Biochemist: The target is a helix-turn-helix domain containing protein, or perhaps one domain of it: MKTQTSQNERILRHLRTAGSITWVEASDSYGVRSLTRRIRDLRDLGHQIIAETKAHKVTGQRYVRYHLVESPAQRAAA

The starting binder is a nanobody: QVQLQESGGGLVQPGGSLRLSCIASGRTDSIGFLGWFRQVPGKERTFVSGINLKNDATYYVNSVKGRFTISRDRAKNTVYLQMNSLKPEDTAVYYCAAADRSGDILYWGQGTQVTVSS

Where do they meet?

Structural biologist: Mostly along the target's strands, around Ile50, Ala51, Glu52 and Val69, with Arg43 contributing from a helix. All structures and binding outcomes here are computed, not measured. Numbering runs sequentially along each chain, without an antibody scheme.

Biochemist: The binder's Tyr59, in CDR2, rests against target Gln48, Val69 and Glu70. Is binding preserved, improved or reduced by Tyr59 to Arg?

Structural biologist: Predicted binding is reduced, so the starting design remains the incumbent, our best so far. The mutant has no reliable placement; a flexible, charged side chain may replace the ring's packing poorly.

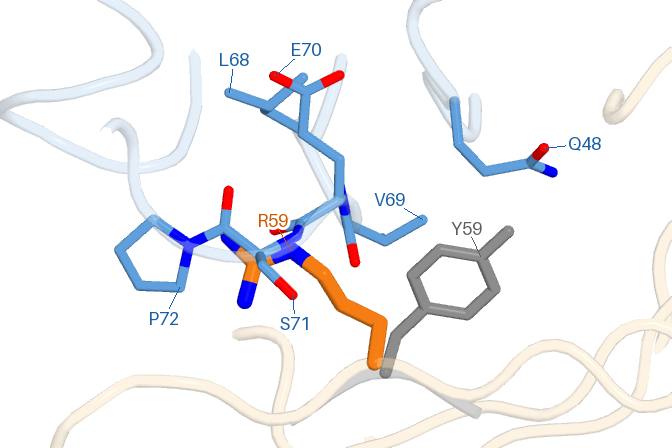
Tyr59 to Arg is overlaid on the earlier pose, with the old side chain gray, the new one orange and target residues, including Gln48, Val69 and Glu70, blue. These views use one predicted model apiece and draw its polar contacts as dashes; the text counts only contacts that most of the models share.

Biochemist: In CDR1, Phe33 lies against target Ile50 and Val69; in CDR3, Asp104 forms a salt bridge with target Arg43. How do Phe33 to Tyr and Asp104 to Glu affect the thermodynamic favourability of binding?

Structural biologist: It goes down in the prediction, and the geometry is uncertain. Either a hydroxyl beside nonpolar residues or the longer acid could be responsible.

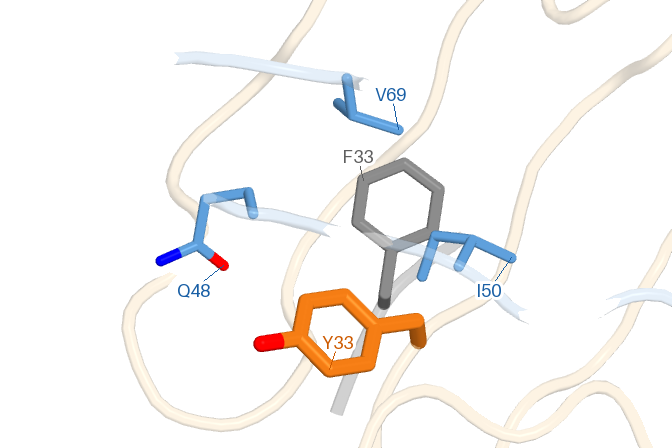
Phe33 to Tyr is shown with target Gln48, Ile50 and Val69.

Biochemist: The binder's Ser102 makes a backbone hydrogen bond to target Arg43. Is Ser102 to Asn, together with Phe33 to Asp, likely to harm binding?

Structural biologist: Yes, severe harm is predicted. No dependable pose emerges, but a carboxylate probably suits target Ile50 and Val69 badly. The two changes aren't separated here.

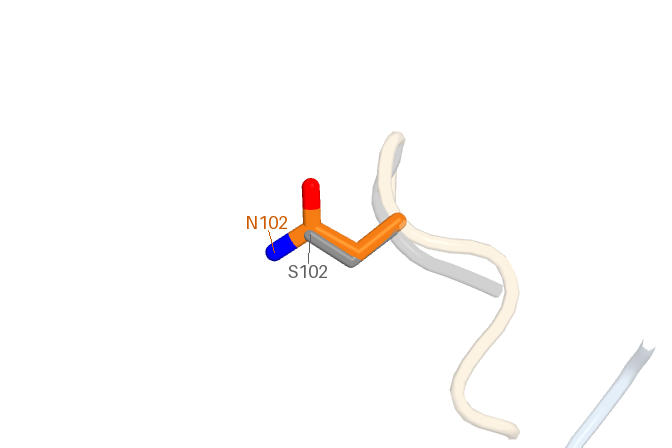
Ser102 to Asn is overlaid on the earlier pose, with no target residue close enough to draw.

Biochemist: CDR3's Ile105 contacts target Ile50, Ala51 and Glu52, and pairs backbones with Ala51. With Ile105 to Tyr and Phe33 to His, would the complex be more or less stable?

Structural biologist: Much less stable, as modelled, with no trustworthy contacts to inspect. Histidine is more polar than phenylalanine and tyrosine bulkier than isoleucine, so either might spoil the packing around target Ile50.

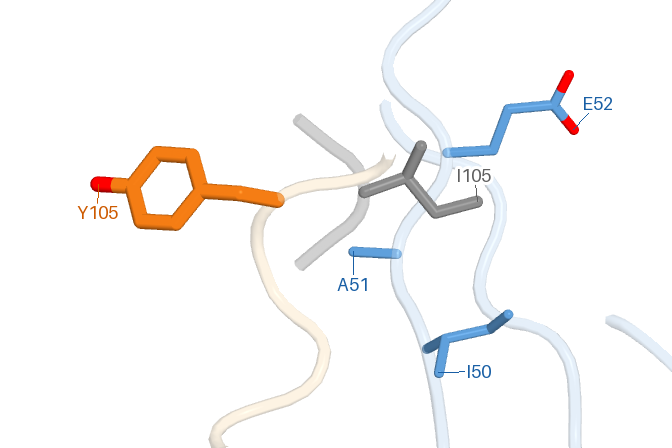
Ile105 to Tyr is shown with target Ile50, Ala51 and Glu52.

Biochemist: CDR2's Asn52 only grazes target Gln48, while binder Asp104 has its salt bridge. Is the mutant with Asn52 to Arg and Asp104 to Thr a stronger or weaker binder than the incumbent?

Structural biologist: Stronger, by prediction, and both changes carry forward. Binder Arg52 hydrogen-bonds to target Gln48, while Thr104 gives up the salt bridge and just brushes target Ala51. Arginine's reach may help, though neither change is isolated.

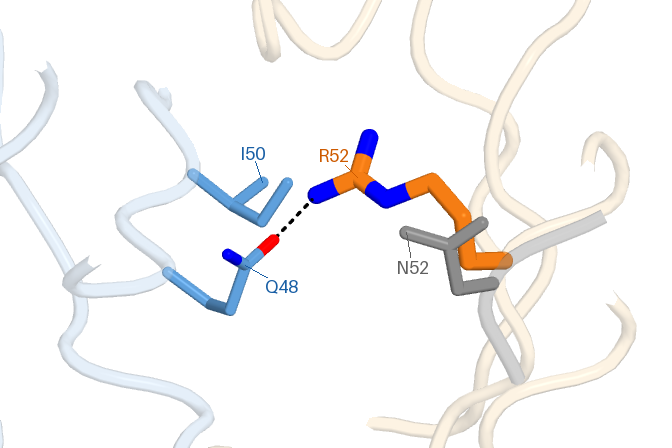
Asn52 to Arg is shown with target Gln48 and Ile50.

Biochemist: Take Arg52 to Leu with Ile105 to Lys, replacing that hydrogen-bonding group and a contact with target Ile50. Does the pair favour or disfavour binding?

Structural biologist: It strongly disfavours predicted binding, and the binder's placement is unresolved. Leucine's side chain cannot hydrogen-bond, and lysine may bring charge onto a nonpolar surface.

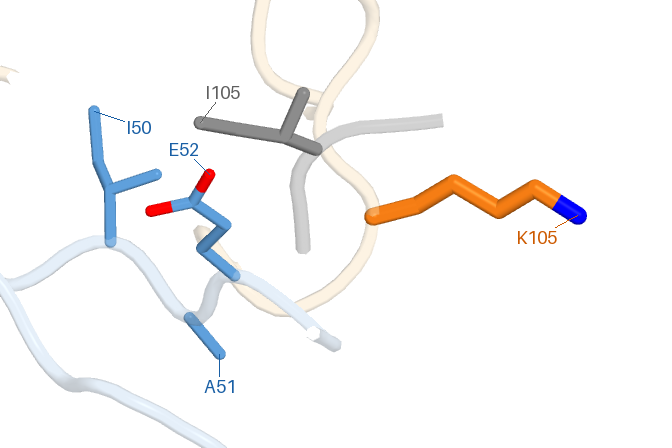
Ile105 to Lys is shown with target Ile50, Ala51 and Glu52.

Biochemist: Is binding preserved, improved or reduced when Arg52 to Phe alone replaces the hydrogen-bond partner of target Gln48?

Structural biologist: Preserved, computationally, so the incumbent keeps arginine. The ring lies against target Gln48, Ile50 and Val69, suggesting that packing can substitute for the hydrogen bond.

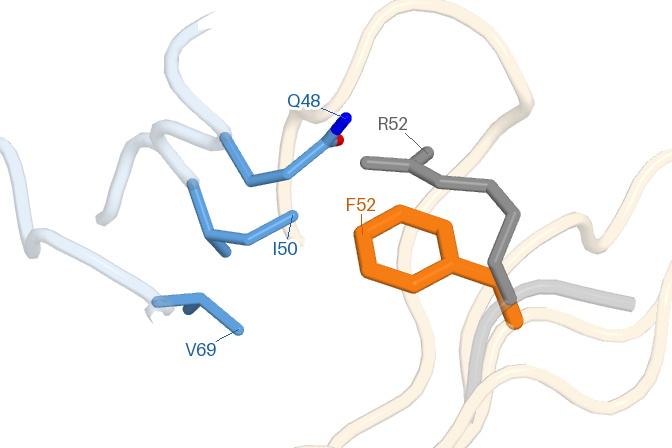
Arg52 to Phe is shown with target Gln48, Ile50 and Val69.

Biochemist: CDR3's Gly103 shares a backbone hydrogen bond with target Ala51. What does Gly103 to Asp do to the favourability of binding?

Structural biologist: Computed favourability goes up, making this the incumbent. Asp103 keeps the bond and adds packing against target Ile50, although binder Ile105 stops packing against Ala51. A short side chain probably supplies contact that glycine cannot.

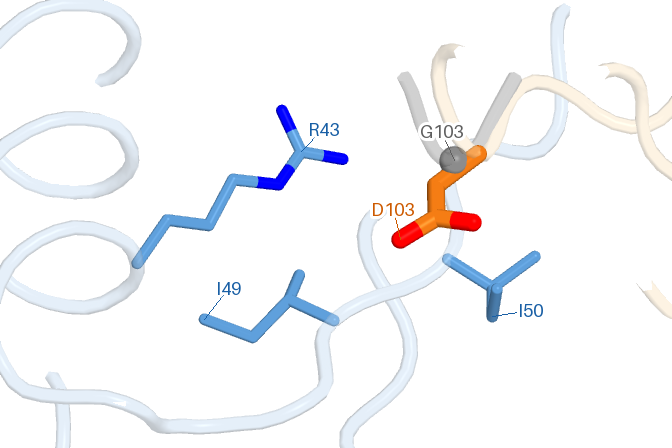
Gly103 to Asp is shown with target Arg43, Ile49 and Ile50.

Biochemist: Binder Phe33 and Tyr59 both touch target Val69 and its neighbours. Are Phe33 to Asp and Tyr59 to Asp likely to be harmful together?

Structural biologist: Yes, they are expected to be very harmful. There is no convincing bound arrangement, plausibly because two small acids cannot cover the nonpolar surface the rings did.

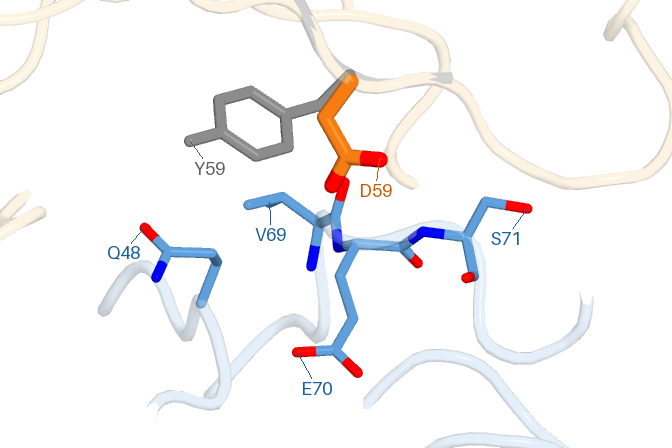
Tyr59 to Asp is overlaid on the earlier pose beside target Gln48, Val69, Glu70 and Ser71.

Biochemist: Binder Asp103 now touches target Ile50 and bonds to Ala51. Would Asp103 to Ile make the complex more or less stable?

Structural biologist: Far less stable in the model. Both contacts survive. Elsewhere, binder Tyr59 reaches target Ser71 and binder Tyr60 pairs backbones with target Glu70, but binder Arg45 loses its salt bridge to target Glu52. A branched, nonpolar residue may sit awkwardly in this loop.

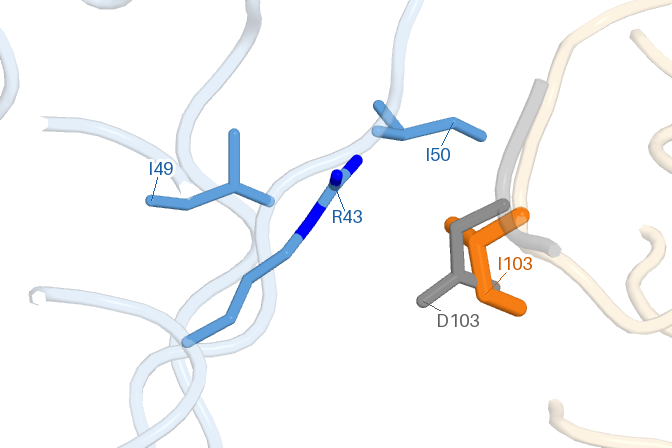
Asp103 to Ile is shown with target Arg43, Ile49 and Ile50.

Biochemist: Next to Asp103, binder Thr104 lightly touches target Ala51 and Thr53. Do Asp103 to Tyr and Thr104 to Val give a stronger or weaker binder?

Structural biologist: A much weaker one, by prediction. Both positions keep their partners, so the contacts don't explain the loss.

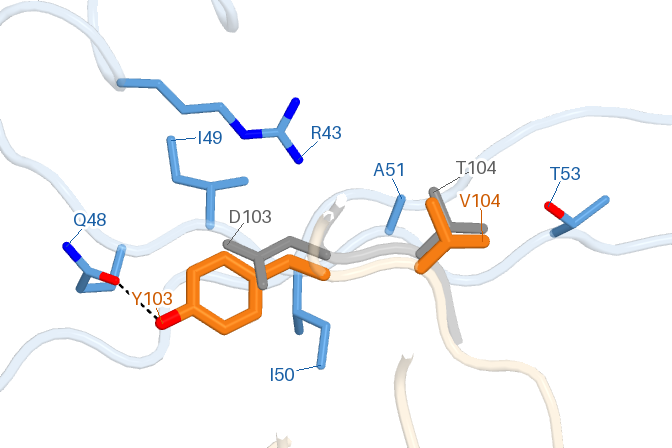
Asp103 to Tyr and Thr104 to Val are shown with target residues including Arg43, Ile50, Ala51 and Thr53.

Biochemist: At that same contact with target Ile50 and Ala51, does Asp103 to Asn favour or disfavour binding?

Structural biologist: It is predicted to do neither, and aspartate stays. Asparagine retains the packing and backbone bond, suggesting that compact, polar character matters more than charge.

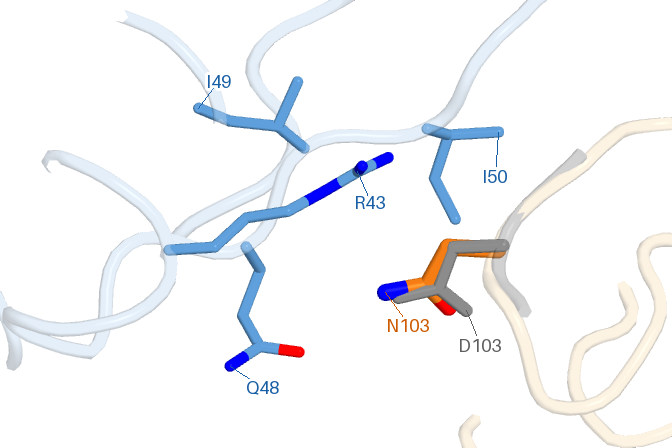
Asp103 to Asn is shown with target Arg43, Gln48, Ile49 and Ile50.

Biochemist: Phe33 to Ala removes the ring beside target Ile50 and Val69. Is binding preserved, improved or reduced?

Structural biologist: Greatly reduced, as computed. Alanine makes no consistent contact with the target. Since this change stands alone, it argues that the ring's packing matters.

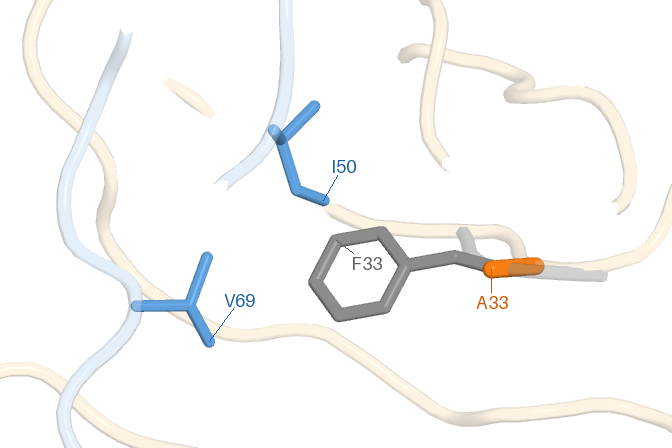
Phe33 to Ala is shown with target Ile50 and Val69.

Biochemist: Binder Tyr59 still contacts target Gln48, Val69 and Glu70, while Ser102 now only skims target Arg43. How does favourability respond to Tyr59 to Ile with Ser102 to Asn?

Structural biologist: It rises in the prediction, and both changes join the incumbent. Ile59 contacts target Val69 and Glu70, Asn102 remains marginal, and binder Phe33 loses contact with Val69. Isoleucine may fit that surface more neatly, but the credit cannot be divided.

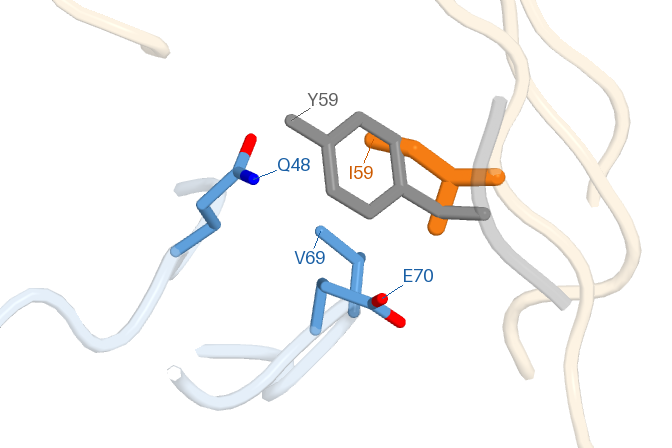
Tyr59 to Ile is shown with target Gln48, Val69 and Glu70.

Biochemist: Binder Thr104 hardly engages the target, whereas Ile105 meets target Ile50 and Glu52 and bonds to Ala51. Would Thr104 to Phe with Ile105 to Leu make the complex more or less stable?

Structural biologist: Much less stable, the prediction says. Both new residues press against target Ala51, and leucine keeps the old contacts. The binder shifts, bringing its Lys65 against target Pro72. Added contacts need not mean a better fit.

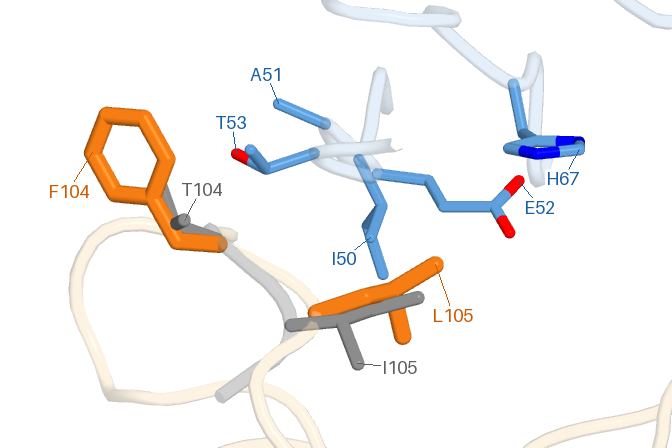
Ile105 to Leu and Thr104 to Phe are shown with target Ile50, Ala51, Glu52, Thr53 and His67.

Biochemist: Binder Arg52 bonds to target Gln48, and Ile105 sits against target Ile50 and Glu52. Is the mutant with Arg52 to Lys and Ile105 to Leu stronger or weaker than the incumbent?

Structural biologist: Far weaker in predicted binding. Both positions keep their contacts, while the binder moves and its Ala99 meets target Ile50. That movement may reflect a poorer fit, but implicates neither change alone.

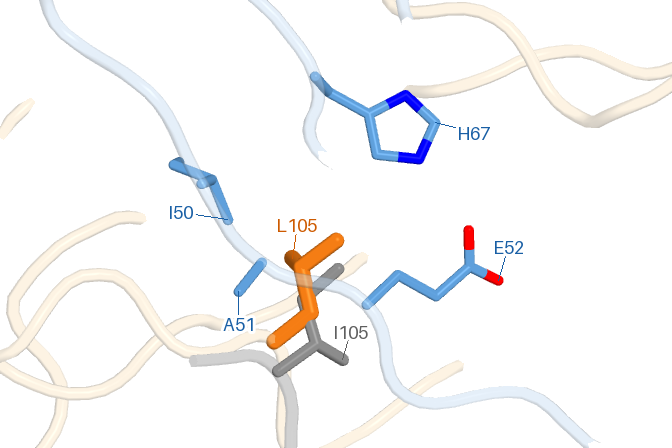
Ile105 to Leu is shown with target Ile50, Ala51, Glu52 and His67.

Biochemist: And Ile105 to Leu by itself, at those same contacts: does it favour or disfavour binding?

Structural biologist: It heavily disfavours computed binding. Local contacts persist and binder Ala99 again meets target Ile50, but the salt bridge from binder Arg45 to target Glu52 disappears. Leucine and isoleucine are isomers, so branching probably matters here beyond hydrophobicity.

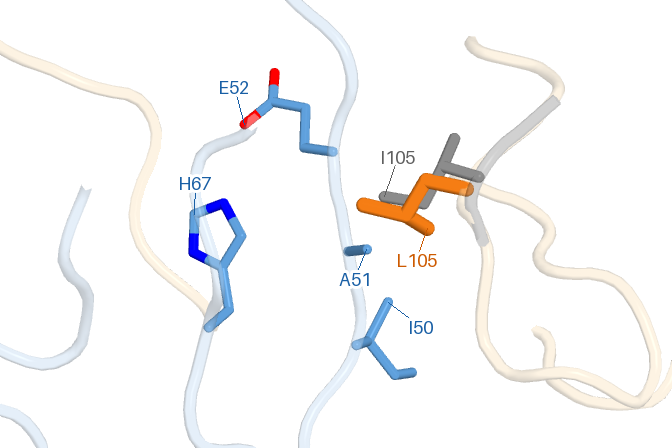
Ile105 to Leu appears beside target Ile50, Ala51, Glu52 and His67.

Biochemist: Binder Asp103 has its contacts with target Ile50 and Ala51. Is binding preserved, improved or reduced by Asp103 to Tyr alone?

Structural biologist: Sharply reduced, by prediction. Both contacts remain, so they offer no explanation; the loop may accommodate a large ring poorly.

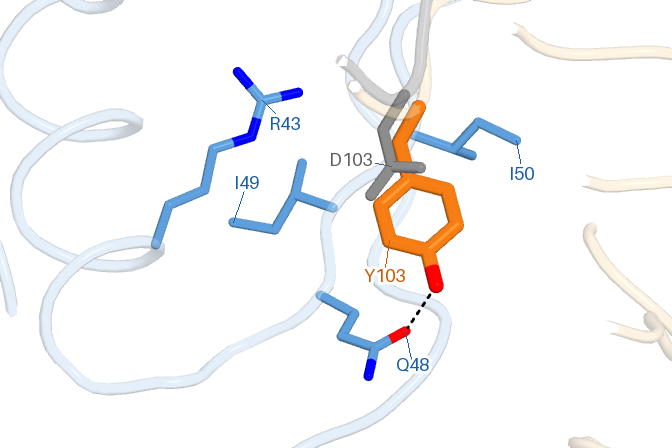
Asp103 to Tyr is shown with target Arg43, Gln48, Ile49 and Ile50.

Biochemist: Which design comes out best overall?

Structural biologist: The one carrying Asn52 to Arg, Tyr59 to Ile, Ser102 to Asn, Gly103 to Asp and Asp104 to Thr. It is predicted to bind far better than the start, with a confidently modelled interface: QVQLQESGGGLVQPGGSLRLSCIASGRTDSIGFLGWFRQVPGKERTFVSGIRLKNDATIYVNSVKGRFTISRDRAKNTVYLQMNSLKPEDTAVYYCAAADRNDTILYWGQGTQVTVSS

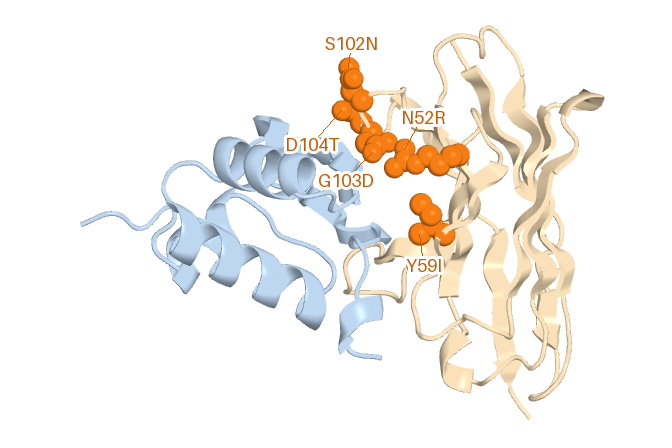
The whole final complex shows the target in pale blue and the binder in pale orange, with side chains that differ from the start as orange spheres.

Biochemist: So what does this target want from a binder?

Structural biologist: The predictions favour backbone pairing from binder positions 103 and 105 to target Ala51, with well-shaped packing around target Ile50. On the binder, that means phenylalanine at 33, isoleucine at 105 and a compact polar residue, aspartate or asparagine, at 103. Position 52 accepts arginine's hydrogen bond or phenylalanine's packing, and 59 appears to suit a hydrophobic side chain against target Val69. A salt bridge from 104 is dispensable.

The framework also contributes contacts, though no mutant probes them: binder Glu44 pairs with target Lys54 and Arg65, binder Arg45 and Trp108 meet target Glu52, and binder Phe37 and Phe47 cover target His67 and Val69 respectively.

The predictions argue against shrinking binder position 33, putting charge at 59, using isoleucine or tyrosine at 103, or replacing Ile105, even with leucine.